# Mutations in a nanobody designed against RelE

The target is the bacterial addiction module toxin RelE: MTYRVLLKKNASKQFASLSEKDQKRVLASLNELRVHPYAGKKLHGDLQGLWSIRVWPYRIIYTVEKKIVTVTVVSIGDRKNIYKKLKSYCSKCG

The starting nanobody, numbered sequentially along its chain, is: QVQLQESGGGLVQAGGSLRLSCAASGQTSRIRIMGWFRQAPGKEREFVALIFRRTGNTYYADSVQGRFTISRDNAETTVYLQMNSLKPEDTAVYYCAALVRPSDDDDDRELYWGQGTQVTVSS

Structure prediction before any mutation:
Amino acid sequence: MTYRVLLKKNASKQFASLSEKDQKRVLASLNELRVHPYAGKKLHGDLQGLWSIRVWPYRIIYTVEKKIVTVTVVSIGDRKNIYKKLKSYCSKCG
Amino acid sequence: QVQLQESGGGLVQAGGSLRLSCAASGQTSRIRIMGWFRQAPGKEREFVALIFRRTGNTYYADSVQGRFTISRDNAETTVYLQMNSLKPEDTAVYYCAALVRPSDDDDDRELYWGQGTQVTVSS
């Protein structure tokens, strides 16, 4: 079973701002999520419901919606600041 | 919506060559990146090559650099993978991939895949 992989508005903008070399590296990592959506690290606490994979020096933060077979990338960024932004963003997470 | 159809796979002896094709259909003007990934038996799917629509720049995995060449047709709806100096280690299912903006008023992007084409390199 293969999952759709969507980059939502913020993540899509963040992706587009990366160099082409880094975009390539991110796409290679997103390929794994189509087949292995739970391969990443599950996040906890205020970030519950989110998953993370590393494409050094970046983190890719995503959700998995099993019912619609979809991985949604919600953020891509440097690990130093990505969790602060996600706490604000994820205040709407279920 | 974008659909991708690979062709050109087959059996070839080591040192030989193959040319893969991937034809895109549907909303092809919205494709931003096209490329190839592969998956060998018992291994994870890995990056092979990408071509960026805006710049025409190409990128390759280290393992294929100098042996494989990605290119596209003038309409930018078909990409090719010329595979030279093939090794048994290149045996895999090769998947075409595209990153697409699905609509004009949507900043989202979606990754699409073909069903794959088998390449077998015998020694």
């Amino acid at each position: 079973m293969t999952y759709r992989v969507l980059l939502k508005k913020n993540a899509s903008k963040q992706f587009a701002s990366l160099s082409e070399k880094d975009q390539k590296r991110v796409l290679a990592s997103l390929n794994e999520l189509r087949v292995h959506p739970y391969a990443g690290k599950k996040l906890h606490g205020d970030l519950q419901g989110l998953w993370s994979i590393r494409v050094w020096p970046y983190r890719i933060i995503y959700t998995v919606e099993k019912k619609i077979v979809t991985v949604t990338v919600v953020s891509i960024g440097d690990r130093k600041n990505i969790y602060k932004k996600l706490k604000s963003y994820c205040s709407k997470c279920g | 919506q974008v659909q991708l159809q690979e062709s050109g796979g087959g059996l070839v002896q080591a040192g030989g060559s193959l040319r893969l094709s991937c034809a895109a259909s549907g909303q092809t003007s919205r494709i931003r990146i096209m490329g190839w990934f592969r998956q060998a038996p018992g291994k994870e799917r890995e990056f092979v090559a990408l071509i960026f629509r805006r710049t025409g720049n190409t990128y390759y995995a280290d393992s294929v650099q100098g042996r494989f060449t990605i290119s596209r047709d003038n309409a930018e709806t078909t990409v090719y993978l010329q595979m030279n100096s093939l090794k048994p280690e290149d045996t895999a299912v090769y998947y075409c991939a595209a990153l697409v903006r699905p609509s004009d008023d949507d900043d989202d992007r979606e990754l699409y895949w073909g069903q794959g084409t088998q390449v077998t390199v015998s020694s």

All structures and effects described here are computed predictions, not measurements.

## 1. Y59S and D108K

With Y59S in CDR2 and D108K in CDR3, the mutant ranks far below the starting design and has no reliable pose. Y59 originally hydrogen-bonds to target E20 and lies against K21 and K24, while D108 forms a salt bridge with target K8. Serine has much less reach and lysine would face a like charge, so either could be responsible.

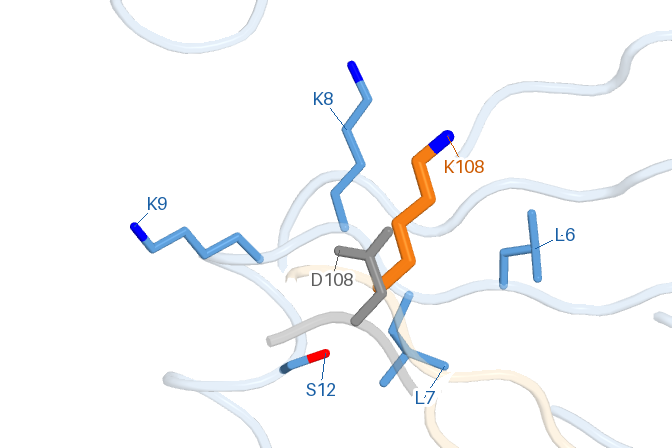
D108K near target K8 and K9, with the old side chain gray, the new one orange and target residues blue. These views use one predicted model apiece and draw its polar contacts as dashes; only those that persist from model to model count as bonds in the text.

## 2. D107G and R109M

The CDR3 mutations D107G and R109M raise predicted affinity, and both enter the running best. Glycine gives up contact with target K9 but keeps the backbone hydrogen bond to S12. Methionine preserves backbone pairing with target L7 and packs against S12 and F15, suggesting that a flexible, nonpolar chain suits this spot.

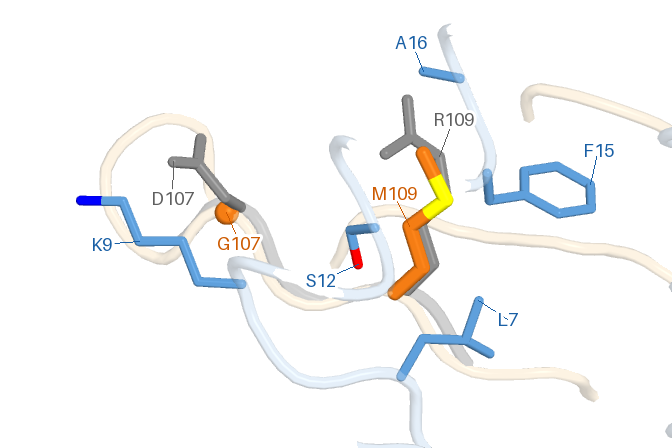
R109M and D107G beside target L7, K9, S12 and F15.

## 3. N57Y, D106R and L111I

Combining N57Y, D106R and L111I lowers predicted affinity sharply, leaving the binder's placement uncertain. In the running best, N57 hydrogen-bonds to target E20, D106 only grazes target K9, and L111 pairs with the backbone of target V5 and touches L30. Added bulk, positive charge or altered branching could each interfere.

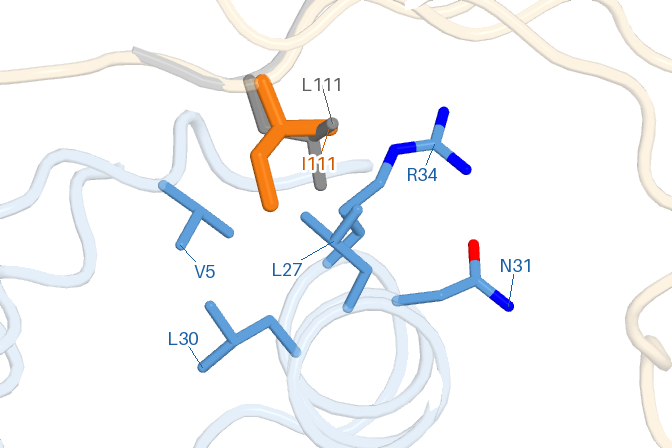
L111I among target V5, L27 and L30.

## 4. R32L, T55S and D106T

The modelled interface improves with R32L, T55S and D106T, and all three are carried forward. Position 32 in CDR1 has no lasting target contact before or after, and position 106 still just brushes target K9. S55 keeps threonine's hydrogen bond to target E20 but loses its packing. These contacts do not explain the gain.

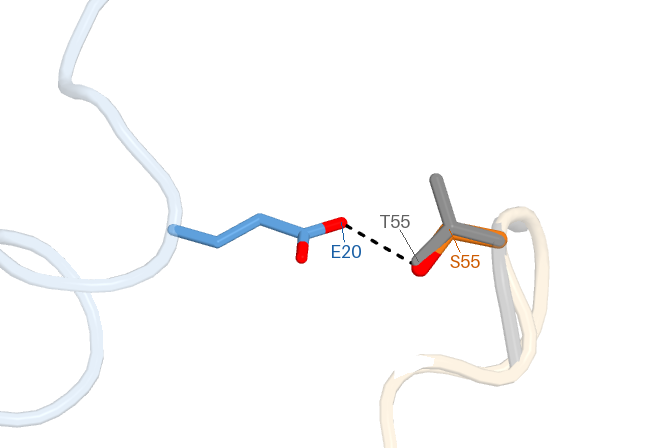
T55S next to target E20.

## 5. G107S and L111E

The mutant carrying G107S and L111E ranks much lower, with no dependable pose. G107 bonds to target S12 through its backbone, and L111 rests on target L27 and L30. Placing a carboxylate against those leucines is probably costly, although serine may contribute too.

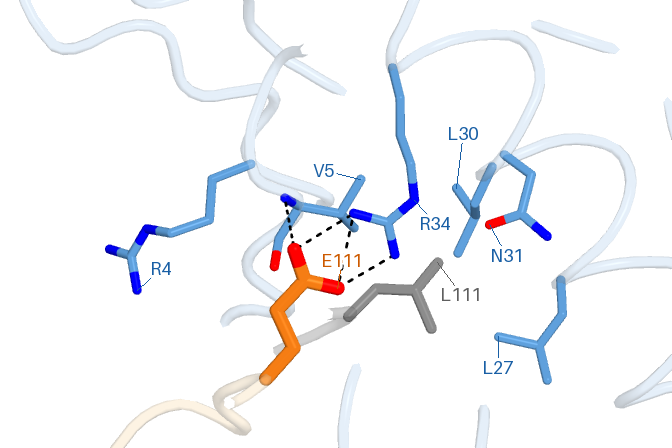
L111E facing target V5, L27 and L30.

## 6. N57G and E110R

Predicted affinity is far lower after N57G and E110R. Glycine loses the hydrogen bond to target E20. Arginine touches target L6 but replaces the salt bridge to R4 with a like-charge pairing. Binder D108, L111 and W113 also lose contacts, suggesting a disturbance along CDR3 and just beyond it.

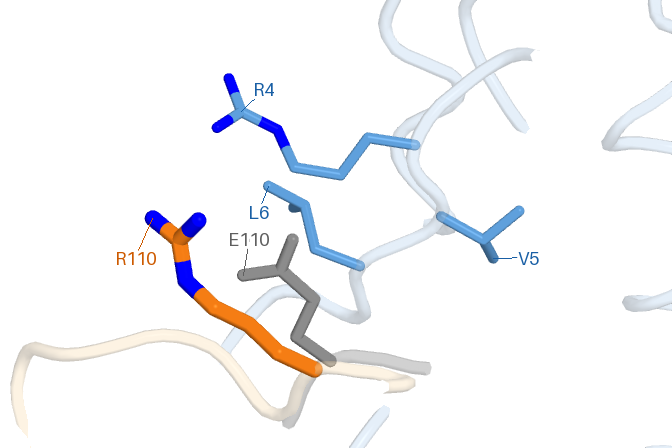
E110R alongside target R4, V5 and L6.

## 7. F52Y and S55W

F52Y and S55W, both in CDR2, make the modelled interface deteriorate greatly. Tyrosine retains phenylalanine's packing on target E20 and Q23 and adds a hydrogen bond to Q23. Tryptophan loses serine's bond to E20 and finds no steady partner, which may outweigh that addition.

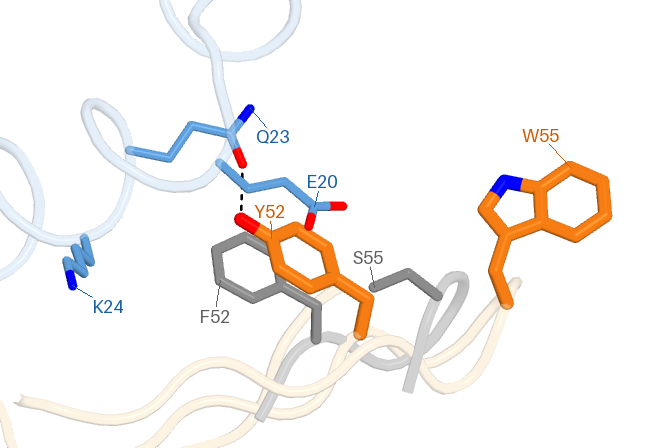
F52Y and S55W near target E20, Q23 and K24.

## 8. N57F and G107A

Together, N57F and G107A rank far lower and yield no trustworthy pose. Phenylalanine cannot supply asparagine's hydrogen bond to target E20, and alanine may restrict the loop where G107 meets target S12. Their effects cannot be separated.

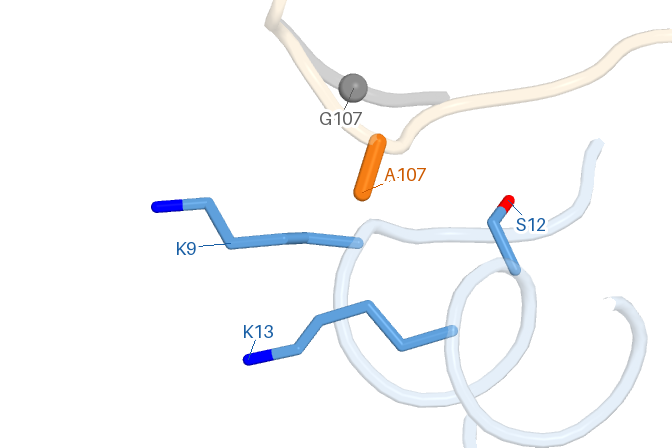
G107A near target K9, S12 and K13.

## 9. F52W and E110R

A large fall in predicted affinity follows F52W and E110R. The larger ring touches target E20 and K24 and hydrogen-bonds to Q23, while binder Y59 loses its bond to E20. R110 again trades the salt bridge for a like charge beside target R4, and D108 again loses its bond to the target K9 backbone. Repulsion is a plausible shared cause, though neither E110R mutant isolates it.

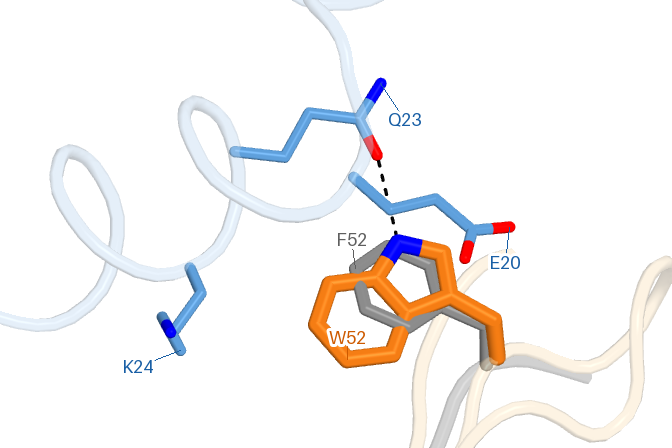
F52W beside target E20, Q23 and K24.

## 10. Y59R, G107E and L111M

This mutant, with Y59R, G107E and L111M, ranks lower than the running best. R59 stays against target K21 and K24 but no longer bonds to E20. E107 adds contact with target K9, and M111 keeps leucine's interactions while also packing on target V5. The contacts point to no clear cause.

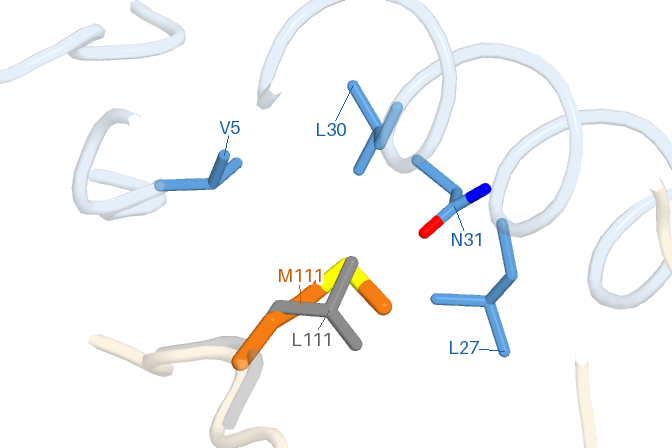
L111M against target V5, L27 and L30.

## 11. F52R, S55K and M109L

With F52R, S55K and M109L, predicted affinity drops steeply and the pose becomes uncertain. Two long cations replace the ring and hydroxyl that meet target E20, and may be poorly placed so near target K21 and K24. Branched leucine may also fit less well than methionine against target S12 and F15.

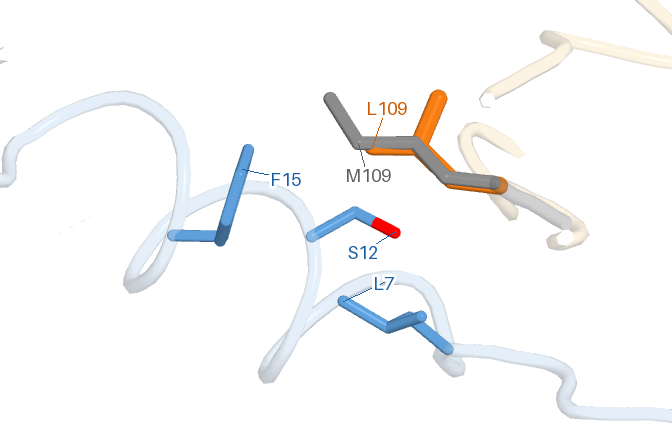
M109L near target L7, S12 and F15.

## 12. L32Y and P102G

L32Y in CDR1 and P102G in CDR3 improve the modelled interface, and both join the running best. Where leucine made no stable contact, tyrosine packs against target F15 and A16 and hydrogen-bonds to Q23. Binder L99, L111 and W113 each shed a nonpolar contact, while R45 gains a backbone bond to target N31. Tyrosine's new reach is the likeliest explanation, although G102, which like proline has no steady target contact, could help by relaxing the loop.

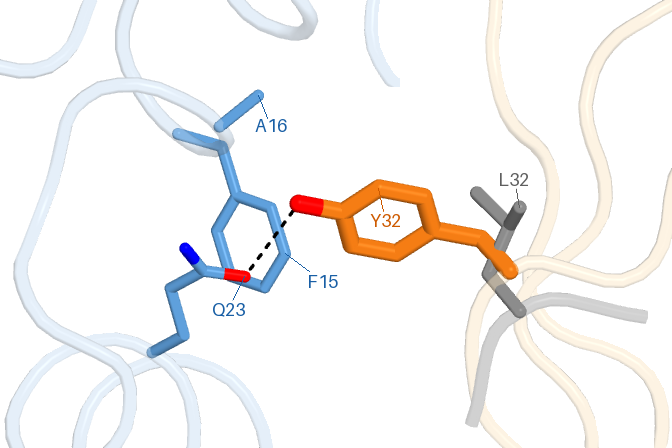
L32Y with target F15, A16 and Q23.

## 13. L50I and E110T

Predicted affinity is essentially unchanged by L50I and E110T, which are not kept. Isoleucine lies against target K24 as leucine does. Threonine forfeits the salt bridge to target R4 and only skims V5 and L6, so that bridge appears dispensable.

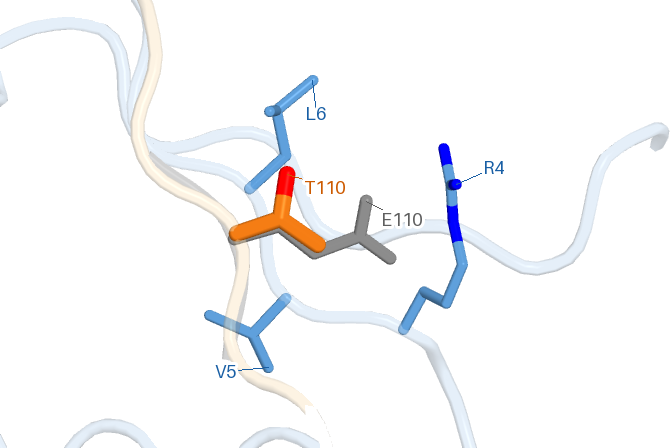
E110T near target R4, V5 and L6.

## 14. G107P, D108E and M109F

The modelled interface deteriorates with G107P, D108E and M109F. Proline, which lacks a backbone NH, loses the bond to target S12. E108 touches target K9 but loses aspartate's bond to its backbone and the salt bridge to K8. F109 keeps its backbone bonds and adds packing on target L7 and F15, apparently too little to compensate.

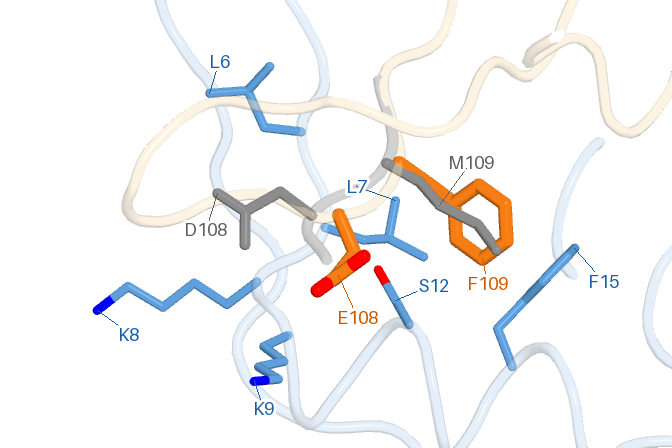
M109F and D108E along target L7, K8, K9, S12 and F15.

## 15. F52H and M109H

Introducing F52H and M109H gives a mutant that ranks far lower. H52 exchanges packing on target Q23 for a hydrogen bond, while binder Y32 loses its own bond to Q23. H109 still pairs with target L7 but loses the backbone bond to S12. Both sites may prefer less polar side chains.

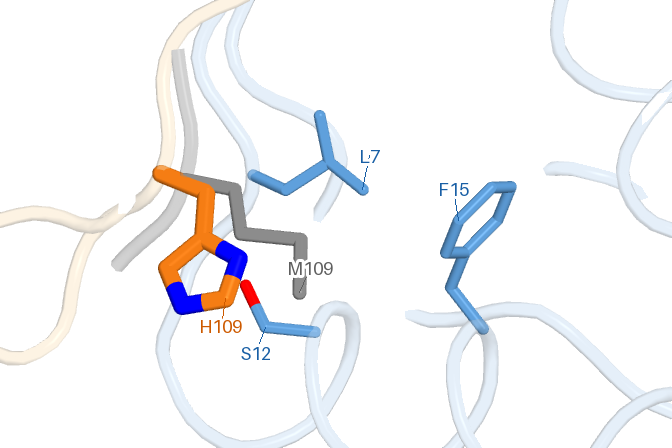
M109H beside target L7, S12 and F15.

## 16. Y59F and E110Y

Y59F and E110Y leave the ranking about level, and the running best stands. F59 still covers target E20 and K21 without the hydrogen bond to E20, and Y110 swaps the salt bridge to target R4 for packing on L6. Neither polar interaction seems essential.

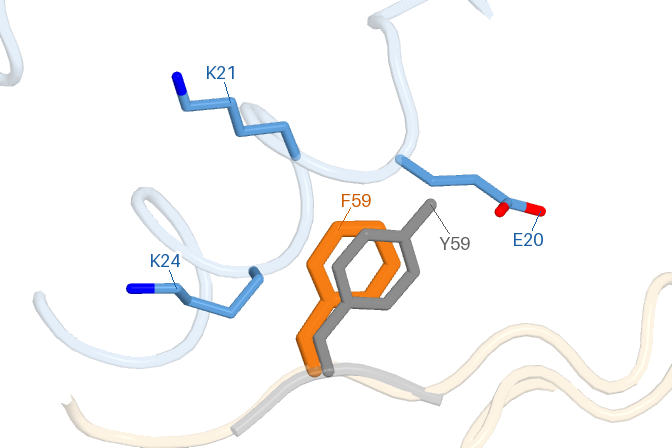
Y59F against target E20, K21 and K24.

## 17. S55N and Y59R

Little change in predicted affinity results from S55N and Y59R, and neither is retained. Asparagine preserves serine's hydrogen bond to target E20. Arginine leaves E20 but lies along target K21 and K24. Its tolerance here suggests that mutant 10 may have suffered from G107E or L111M instead.

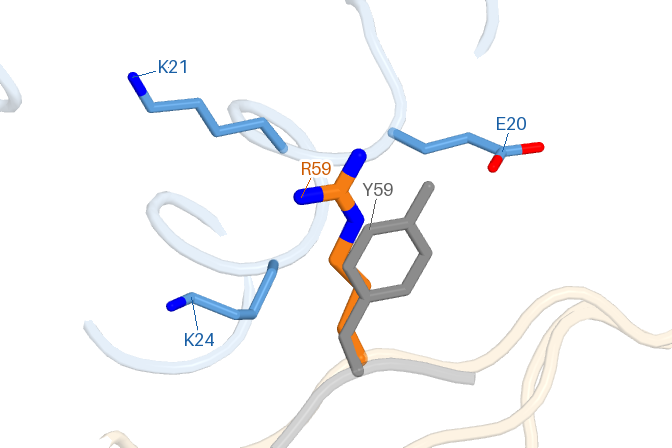
Y59R near target E20, K21 and K24.

## The best design and what the target favors

Mutant 12 is the overall best and ranks far above the start, with a confidently predicted interface. It carries R32Y, T55S, P102G, D106T, D107G and R109M.

Its sequence is: QVQLQESGGGLVQAGGSLRLSCAASGQTSRIYIMGWFRQAPGKEREFVALIFRRSGNTYYADSVQGRFTISRDNAETTVYLQMNSLKPEDTAVYYCAALVRGSDDTGDMELYWGQGTQVTVSS

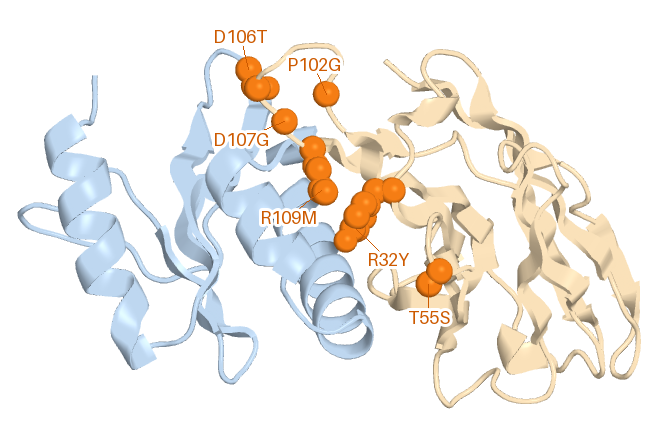
The final complex, with the target pale blue, the binder pale orange and side chains that differ from the start as orange spheres.

The predictions favor a CDR3 that pairs its backbone with target L7 and V5 through binder positions 109 and 111, with methionine and leucine as the side chains. They also favor glycine at 107 beside target S12 and aspartate at 108 for target K8 and K9. Position 110 accepts glutamate, threonine or tyrosine.

On the target's helices, the favored binder places Y32, I33 and L99 against F15, and F52 against E20 and Q23. Target E20 is best met by serine or asparagine at 55 and asparagine at 57, while 59 accepts tyrosine, phenylalanine or arginine. Framework residues F37, F47 and W113, never varied, complete the packing.

The predictions argue against positive charge at 108 or 110, a carboxylate at 111, bulky residues at 55, and replacing F52, N57 or G107. Because every mutant combines mutations, these preferences for individual positions remain inferences.